Scientist: The target is an SGNH/GDSL hydrolase family protein from Nocardia: MNGPGLTALGDSFVEGRGDAAAGGGYRGWVPRLGGQLGLRPAAVRNFGVHGATTSIVLEQQLRRAVSARSGLFGVVVGVNDLVSDFDPDRFERNLGTLFGTLRSTGATVFTASYPDIPARLPVPDGFRALLRERFVFANTVLAAVTAETGTLLLDIAAQSEWERPEVWTADGLHPSSLGHHMFAAGAAELIASRTATTVAA

The starting nanobody, numbered sequentially along its chain, is: EVQLVESGGGLVQAGGSLRLSCAASGFTISYALMGWYRQAPGKQRVVVASIGDLDITDYPDSVKGRFTISRDNAKNTVYLQMNSLKPEDTAVYYCAKMNLLTFEADHWGQGTQVTVSS

Structure prediction before any mutation:
Amino acid sequence: MNGPGLTALGDSFVEGRGDAAAGGGYRGWVPRLGGQLGLRPAAVRNFGVHGATTSIVLEQQLRRAVSARSGLFGVVVGVNDLVSDFDPDRFERNLGTLFGTLRSTGATVFTASYPDIPARLPVPDGFRALLRERFVFANTVLAAVTAETGTLLLDIAAQSEWERPEVWTADGLHPSSLGHHMFAAGAAELIASRTATTVAA
Amino acid sequence: EVQLVESGGGLVQAGGSLRLSCAASGFTISYALMGWYRQAPGKQRVVVASIGDLDITDYPDSVKGRFTISRDNAKNTVYLQMNSLKPEDTAVYYCAKMNLLTFEADHWGQGTQVTVSS
Repeated sequence: MNGPGLTALGDSFVEGRGDAAAGGGYRGWVPRLGGQLGLRPAAVRNFGVHGATTSIVLEQQLRRAVSARSGLFGVVVGVNDLVSDFDPDRFERNLGTLFGTLRSTGATVFTASYPDIPARLPVPDGFRALLRERFVFANTVLAAVTAETGTLLLDIAAQSEWERPEVWTADGLHPSSLGHHMFAAGAAELIASRTATTVAA
Repeated sequence: EVQLVESGGGLVQAGGSLRLSCAASGFTISYALMGWYRQAPGKQRVVVASIGDLDITDYPDSVKGRFTISRDNAKNTVYLQMNSLKPEDTAVYYCAKMNLLTFEADHWGQGTQVTVSS
């Protein structure tokens, strides 16, 4: 039986890039969410690594995450697959394995849809359009996999708030401190709505 | 392991043509953003052609109309056809696997020398 705790898996979004910590490194949405859920810092684990693809998460993060036996998993990964190591069949299989494995532990699992990151990238217009098609594909796959595995989906791609420039750093690639705060708040609300529905035991 | 091996460089007279090849291994080029860069003596590497899936391409003005990037997915190979060559095209040419997030190279080949004589 999984205990109280949050374990996060993924890439730089999970690592917290864009939200520098006072003592160095990054804060990000993971410790913010842990605080909003009333978790002690020792019960919050963050495996996020800059540059991680779905394959890297499966190979280097998943087994460690399962061993944490947390009652809650947050997973954000896939953008690096779409921009540097794209194989649509592998992407779909990896997401299925990732969410299926985490859900098989009995834990609550959540993820987020992919917002319009291509809008802010310094790429020629033809390649921006190509990336947007990939993001549509990725969001379609993610919607199907989350439905099939019972994974909660924070649909930030459909939220106009994530189109605002202040949600992103000046580089246009990483969420700002505001963006990480918004993500944590949205995730907390999503999780609370599902917990309230199942009634206190 | 990603490996990129260029070939086809050499000496050519101005106005001539060359075709460079880049054999890729360790990944499938079909969905990759691939590019050709060049580095003239004393200068920075600069992109001269890029190609993505659906054969979307991009070229800087300095080579547009003269250079054509293409690929053969069955051979896992990228090509650069260079026509109407000029002495200022003299450089080491590098094949690269690029990242669409940054539009920068993640992996490089070892390069092939192209020399255009007048």

Every structure and outcome here comes from computational prediction, not measurement.

The first step makes binder mutations D53V and D106N. In CDR2, D53 rests against target L130 and forms a salt bridge with R134; in CDR3, D106 grazes target S84. What is the predicted verdict?

Colleague: Strongly detrimental. No reliable pose emerges. Losing the salt bridge may contribute, but the two effects cannot be separated.

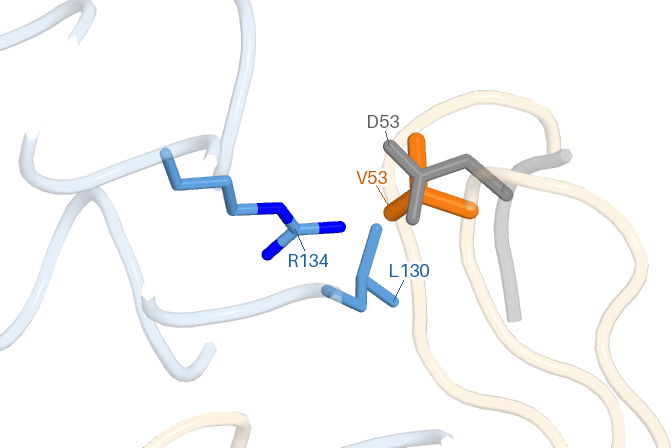
D53V overlaid on the earlier pose near target L130 and R134, with the old side chain gray, the new orange and target residues blue. Dashes in these pictures mark polar contacts in a single prediction; the text counts only contacts that most of the models share.

Scientist: Next is L101M in CDR3, where leucine touches target V83, L121 and L173. What is the expected consequence for binding?

Colleague: Improvement, making this the incumbent, our best design so far. Methionine keeps the same partners, and its flexible chain may fit that hydrophobic patch better.

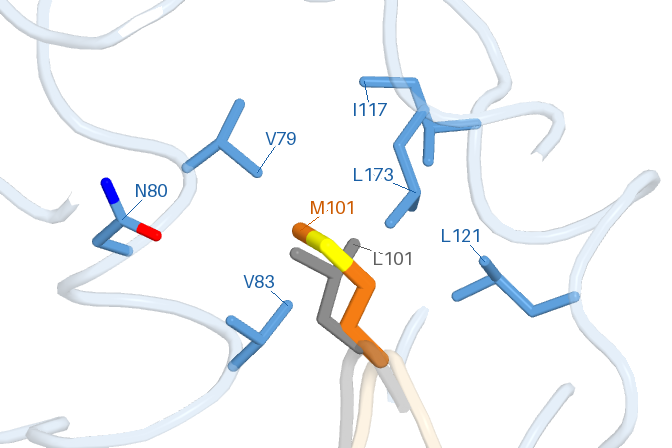
L101M among target V79, V83, L121 and L173.

Scientist: G52 in CDR2 only brushes target F127, while F103 in CDR3 meets target V123, P124 and F127. With G52V and F103L, would the modelled binder hold on more firmly?

Colleague: Yes, far more firmly, and both carry forward. V52 contacts target F127 and L130, while L103 keeps target V123 and F127. Binder M101 gains target V79, and binder S50 eases off target F127. Valine plausibly fills a gap, though neither mutation earns sole credit.

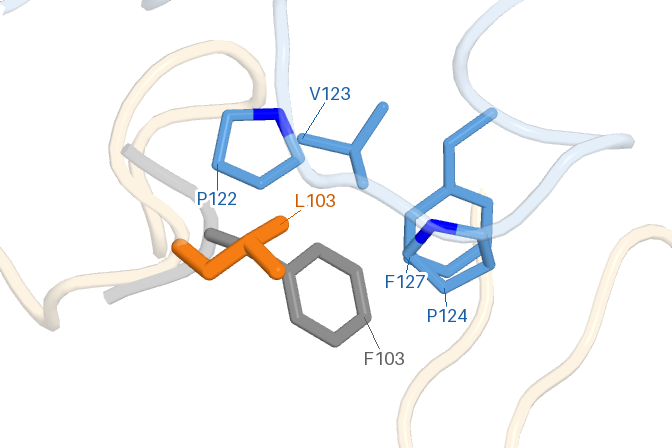
F103L beside target V123, P124 and F127.

Scientist: Do S50P and L103W bring stronger predicted binding than the incumbent's? S50 in CDR2 now skims target F127, and L103 lies against target V123 and F127.

Colleague: No, predicted binding weakens sharply, with no dependable pose. Proline may distort the backbone, or tryptophan may be too bulky.

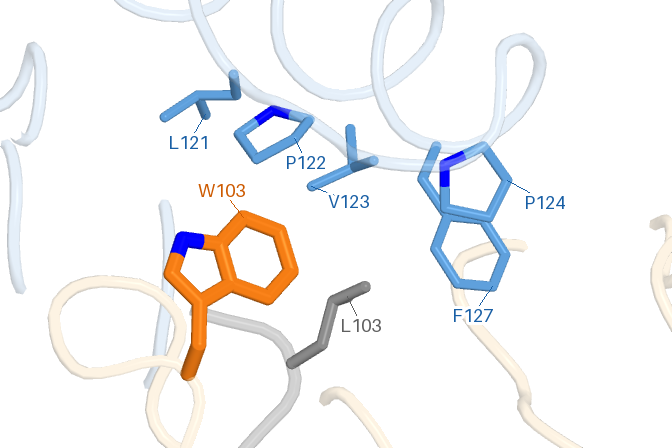
L103W overlaid on the earlier pose near target V123 and F127.

Scientist: I29 in CDR1 has no stable target contact, and D106 grazes target S84. How do I29F and D106E alter computed recognition?

Colleague: It improves, giving a new incumbent. F29 still lacks a stable contact and E106 still only grazes, but binder T28 now touches and hydrogen-bonds to target D87. The benefit may be indirect, perhaps through a repositioned CDR1.

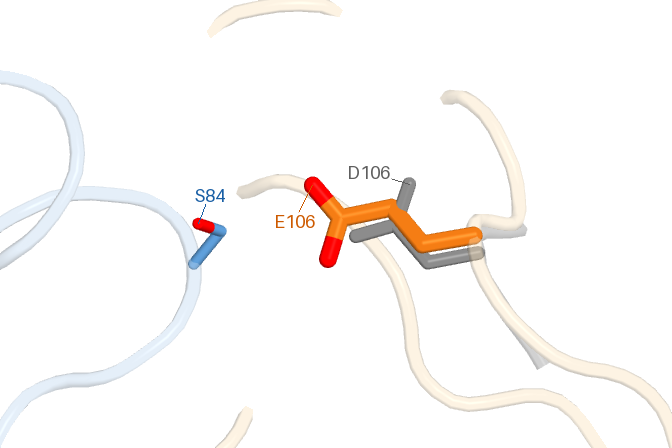
D106E near target S84.

Scientist: V52 contacts target F127 and L130. L100 in CDR3 nestles against target V83, F127 and L131, with a backbone hydrogen bond to V83. Are V52A and L100R predicted to be deleterious?

Colleague: Yes, severely, and the pose becomes uncertain. Arginine probably puts charge into a hydrophobic site, while alanine offers less packing surface.

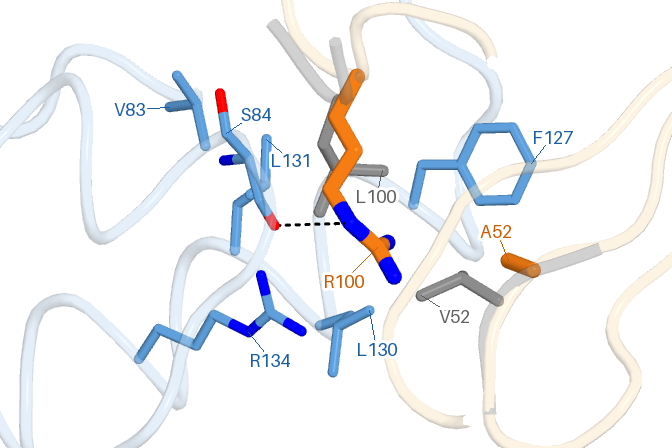
L100R and V52A with target V83, F127, L130 and L131.

Scientist: The next step pairs V52T with L54Y in CDR2. V52 sits against target F127 and L130, whereas L54 has no persistent partner. What is the computed verdict?

Colleague: Detrimental. T52 keeps both partners. Binder Y54, D53 and L100 gain target L130 while binder I56 loses it, and D53 recovers its salt bridge to target R134, absent in the incumbent. Added contacts thus guarantee nothing; threonine's hydroxyl may be poorly suited to this nonpolar surface.

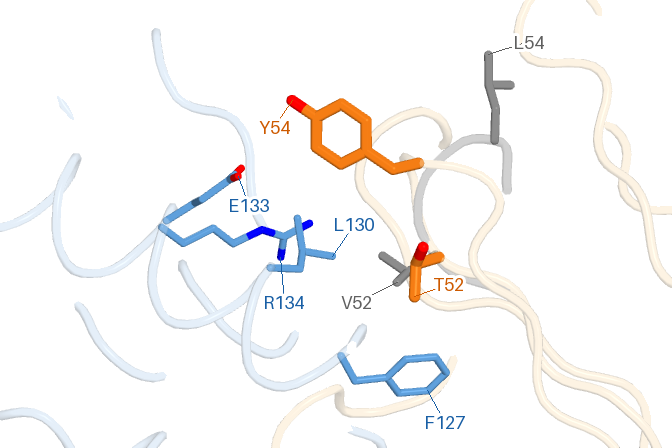
V52T and L54Y near target F127, L130 and R134.

Scientist: N99 in CDR3 leans on target V83. What verdict describes the expected effect of N99R on binding?

Colleague: Decline. R99 keeps that contact and hydrogen-bonds to target N80 and S84, and binder D53 and E106 also gain contacts. These gains don't explain the result.

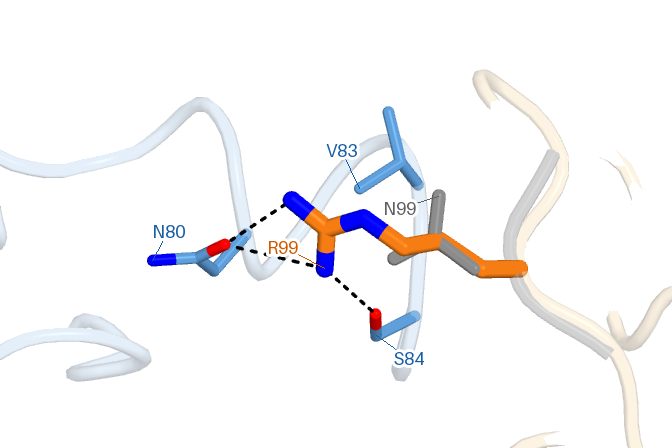
N99R beside target N80, V83 and S84.

Scientist: Neither S30 in CDR1 nor L54 touches the target consistently. Would S30R with L54K give a firmer predicted hold?

Colleague: No, about as firm as before, so the incumbent stays. Binder E106 gains a hydrogen bond to target S84, but neither new side chain finds a steady partner, so the added charges probably face solvent.

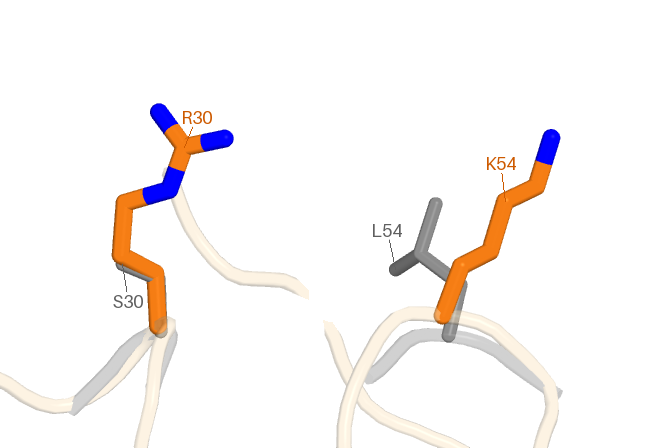
S30R and L54K, with no target residue close enough to draw.

Scientist: D58 in CDR2 touches target P124 and F127, and L103 touches target V123 and F127. Do D58Y and L103F strengthen modelled binding?

Colleague: No, it weakens greatly. Y58 keeps target F127 but loses P124, which binder F103 picks up. The larger rings may fit poorly here, though this pair cannot apportion the blame.

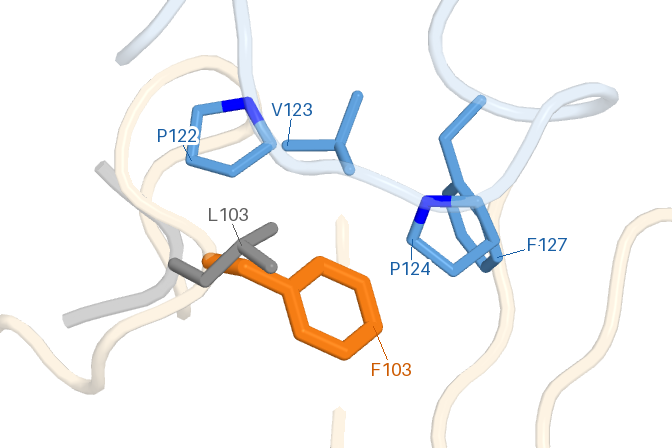
L103F beside target V123, P124 and F127.

Scientist: T28 in CDR1 touches and hydrogen-bonds to target D87, and N99 meets target V83. How do T28S and N99V change predicted recognition?

Colleague: It worsens greatly. S28 still touches target D87 but bonds to the backbone of F86 instead. V99 contacts target V83 and S84, binder D53 gains target L130, and binder M101 loses target V79. Small shifts in either loop might be responsible.

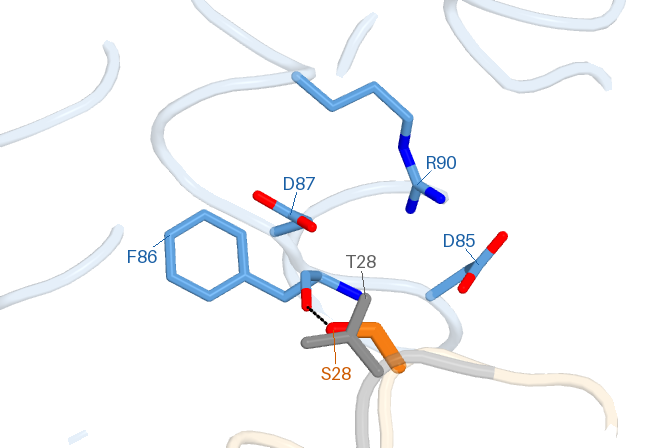
T28S near target F86 and D87.

Scientist: V52 lies against target F127 and L130, while M98 in CDR3 scarcely reaches target V83. Are V52I and M98L expected to harm binding?

Colleague: Yes, they are predicted to be deleterious. The contacts are unchanged and offer no explanation.

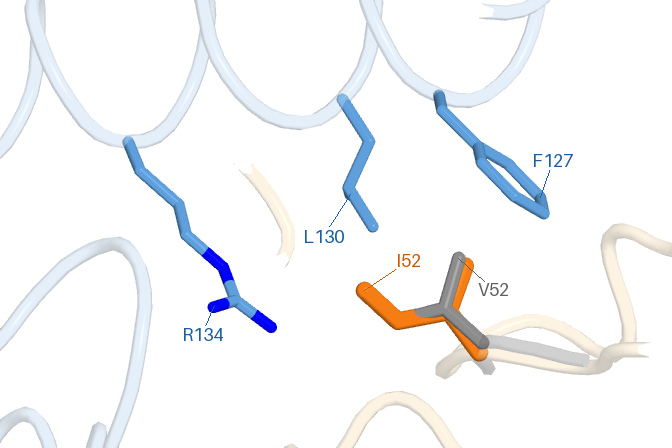
V52I beside target F127 and L130.

Scientist: L33 in CDR1 presses against target F127, which binder S50 only brushes. What is the modelled verdict on L33Y with S50D?

Colleague: Strongly detrimental. Both positions keep their contacts, but binder I56 loses target G126, and binder D58 loses target P124 and F127. Extra bulk or charge beside the target's ring may push CDR2 away.

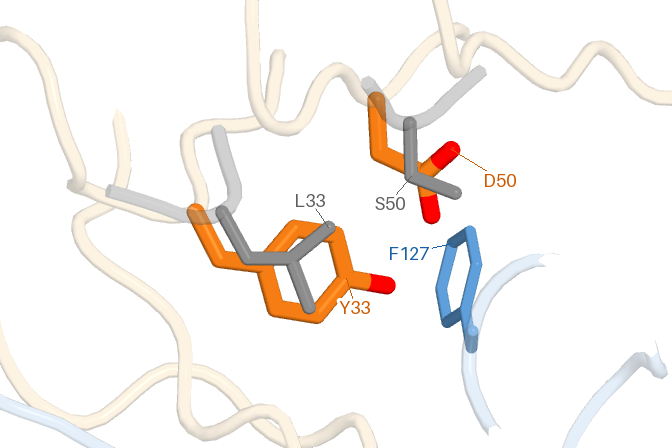
L33Y and S50D around target F127.

Scientist: Take D58Y alone, replacing the aspartate that meets target P124 and F127. In brief, what is the predicted consequence?

Colleague: A steep decline, with no trustworthy pose. Tyrosine may simply not fit there. It could account for the earlier loss alongside L103F, leaving that mutation's own effect unresolved.

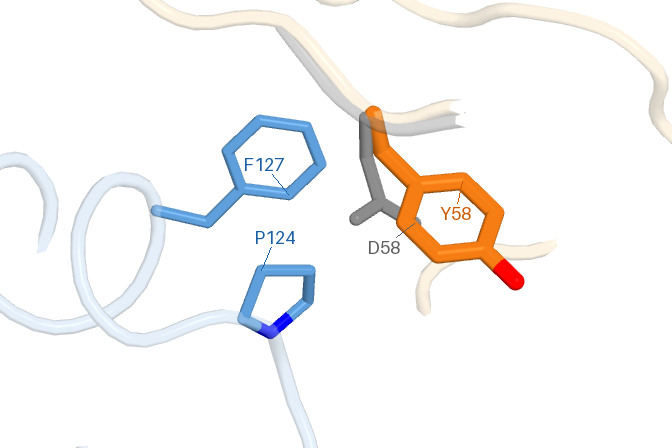
D58Y overlaid on the earlier pose near target P124 and F127.

Scientist: L100 bonds to the backbone of target V83 and contacts V83, F127 and L131; M101 touches target V79, V83, L121 and L173. Would L100W with M101D tighten the modelled grip?

Colleague: No, it loosens drastically, and no convincing pose remains. Tryptophan may overfill its site, and burying aspartate among hydrophobic residues is likely costly.

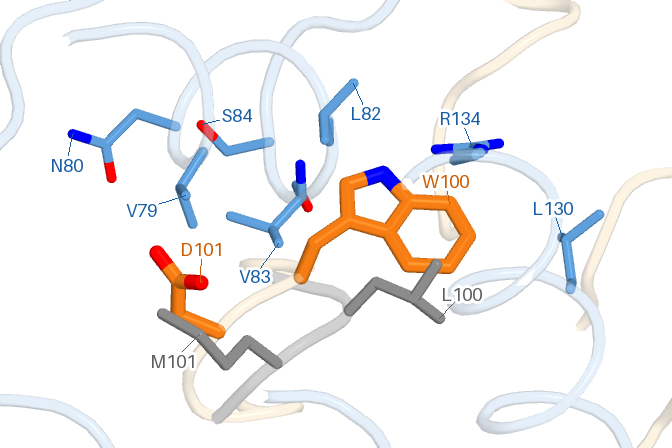
L100W and M101D overlaid on the earlier pose near target V79, V83 and L130.

Scientist: Which design ranks best overall?

Colleague: The one carrying I29F, G52V, L101M, F103L and D106E, predicted to bind far better than the start: EVQLVESGGGLVQAGGSLRLSCAASGFTFSYALMGWYRQAPGKQRVVVASIVDLDITDYPDSVKGRFTISRDNAKNTVYLQMNSLKPEDTAVYYCAKMNLMTLEAEHWGQGTQVTVSS

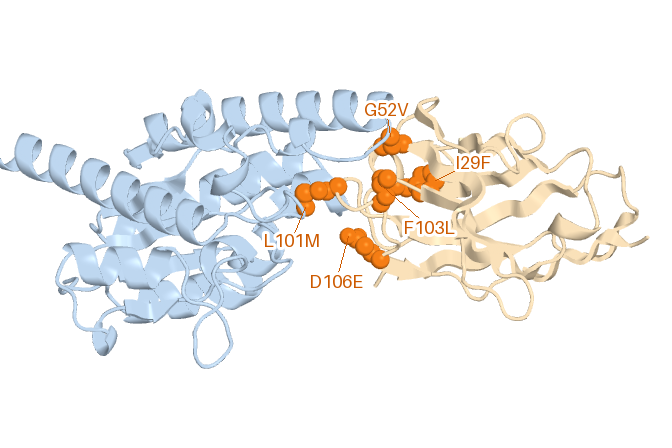
The final complex, with the target pale blue, the binder pale orange and side chains that differ from the start as orange spheres.

Scientist: What does this target want from a binder?

Colleague: The predictions favor medium-sized hydrophobic side chains around target F127, supplied by binder L33, V52, I56, L100 and L103. At binder position 101 they prefer methionine to leucine, against target V79, V83, L121 and L173.

Around that core, the favored design hydrogen-bonds from T28 to target D87, and from K97 and L100 to the target backbone at S84 and V83. Binder Y31 lies against target F86 and P88, and compact D58 fits beside target P124.

The predictions argue against tyrosine at binder position 58 and arginine at 99. With less certainty, because those mutations come in pairs, they also discourage adding charge, polar groups or large rings to the hydrophobic core. They appear to favor fit over sheer number of contacts.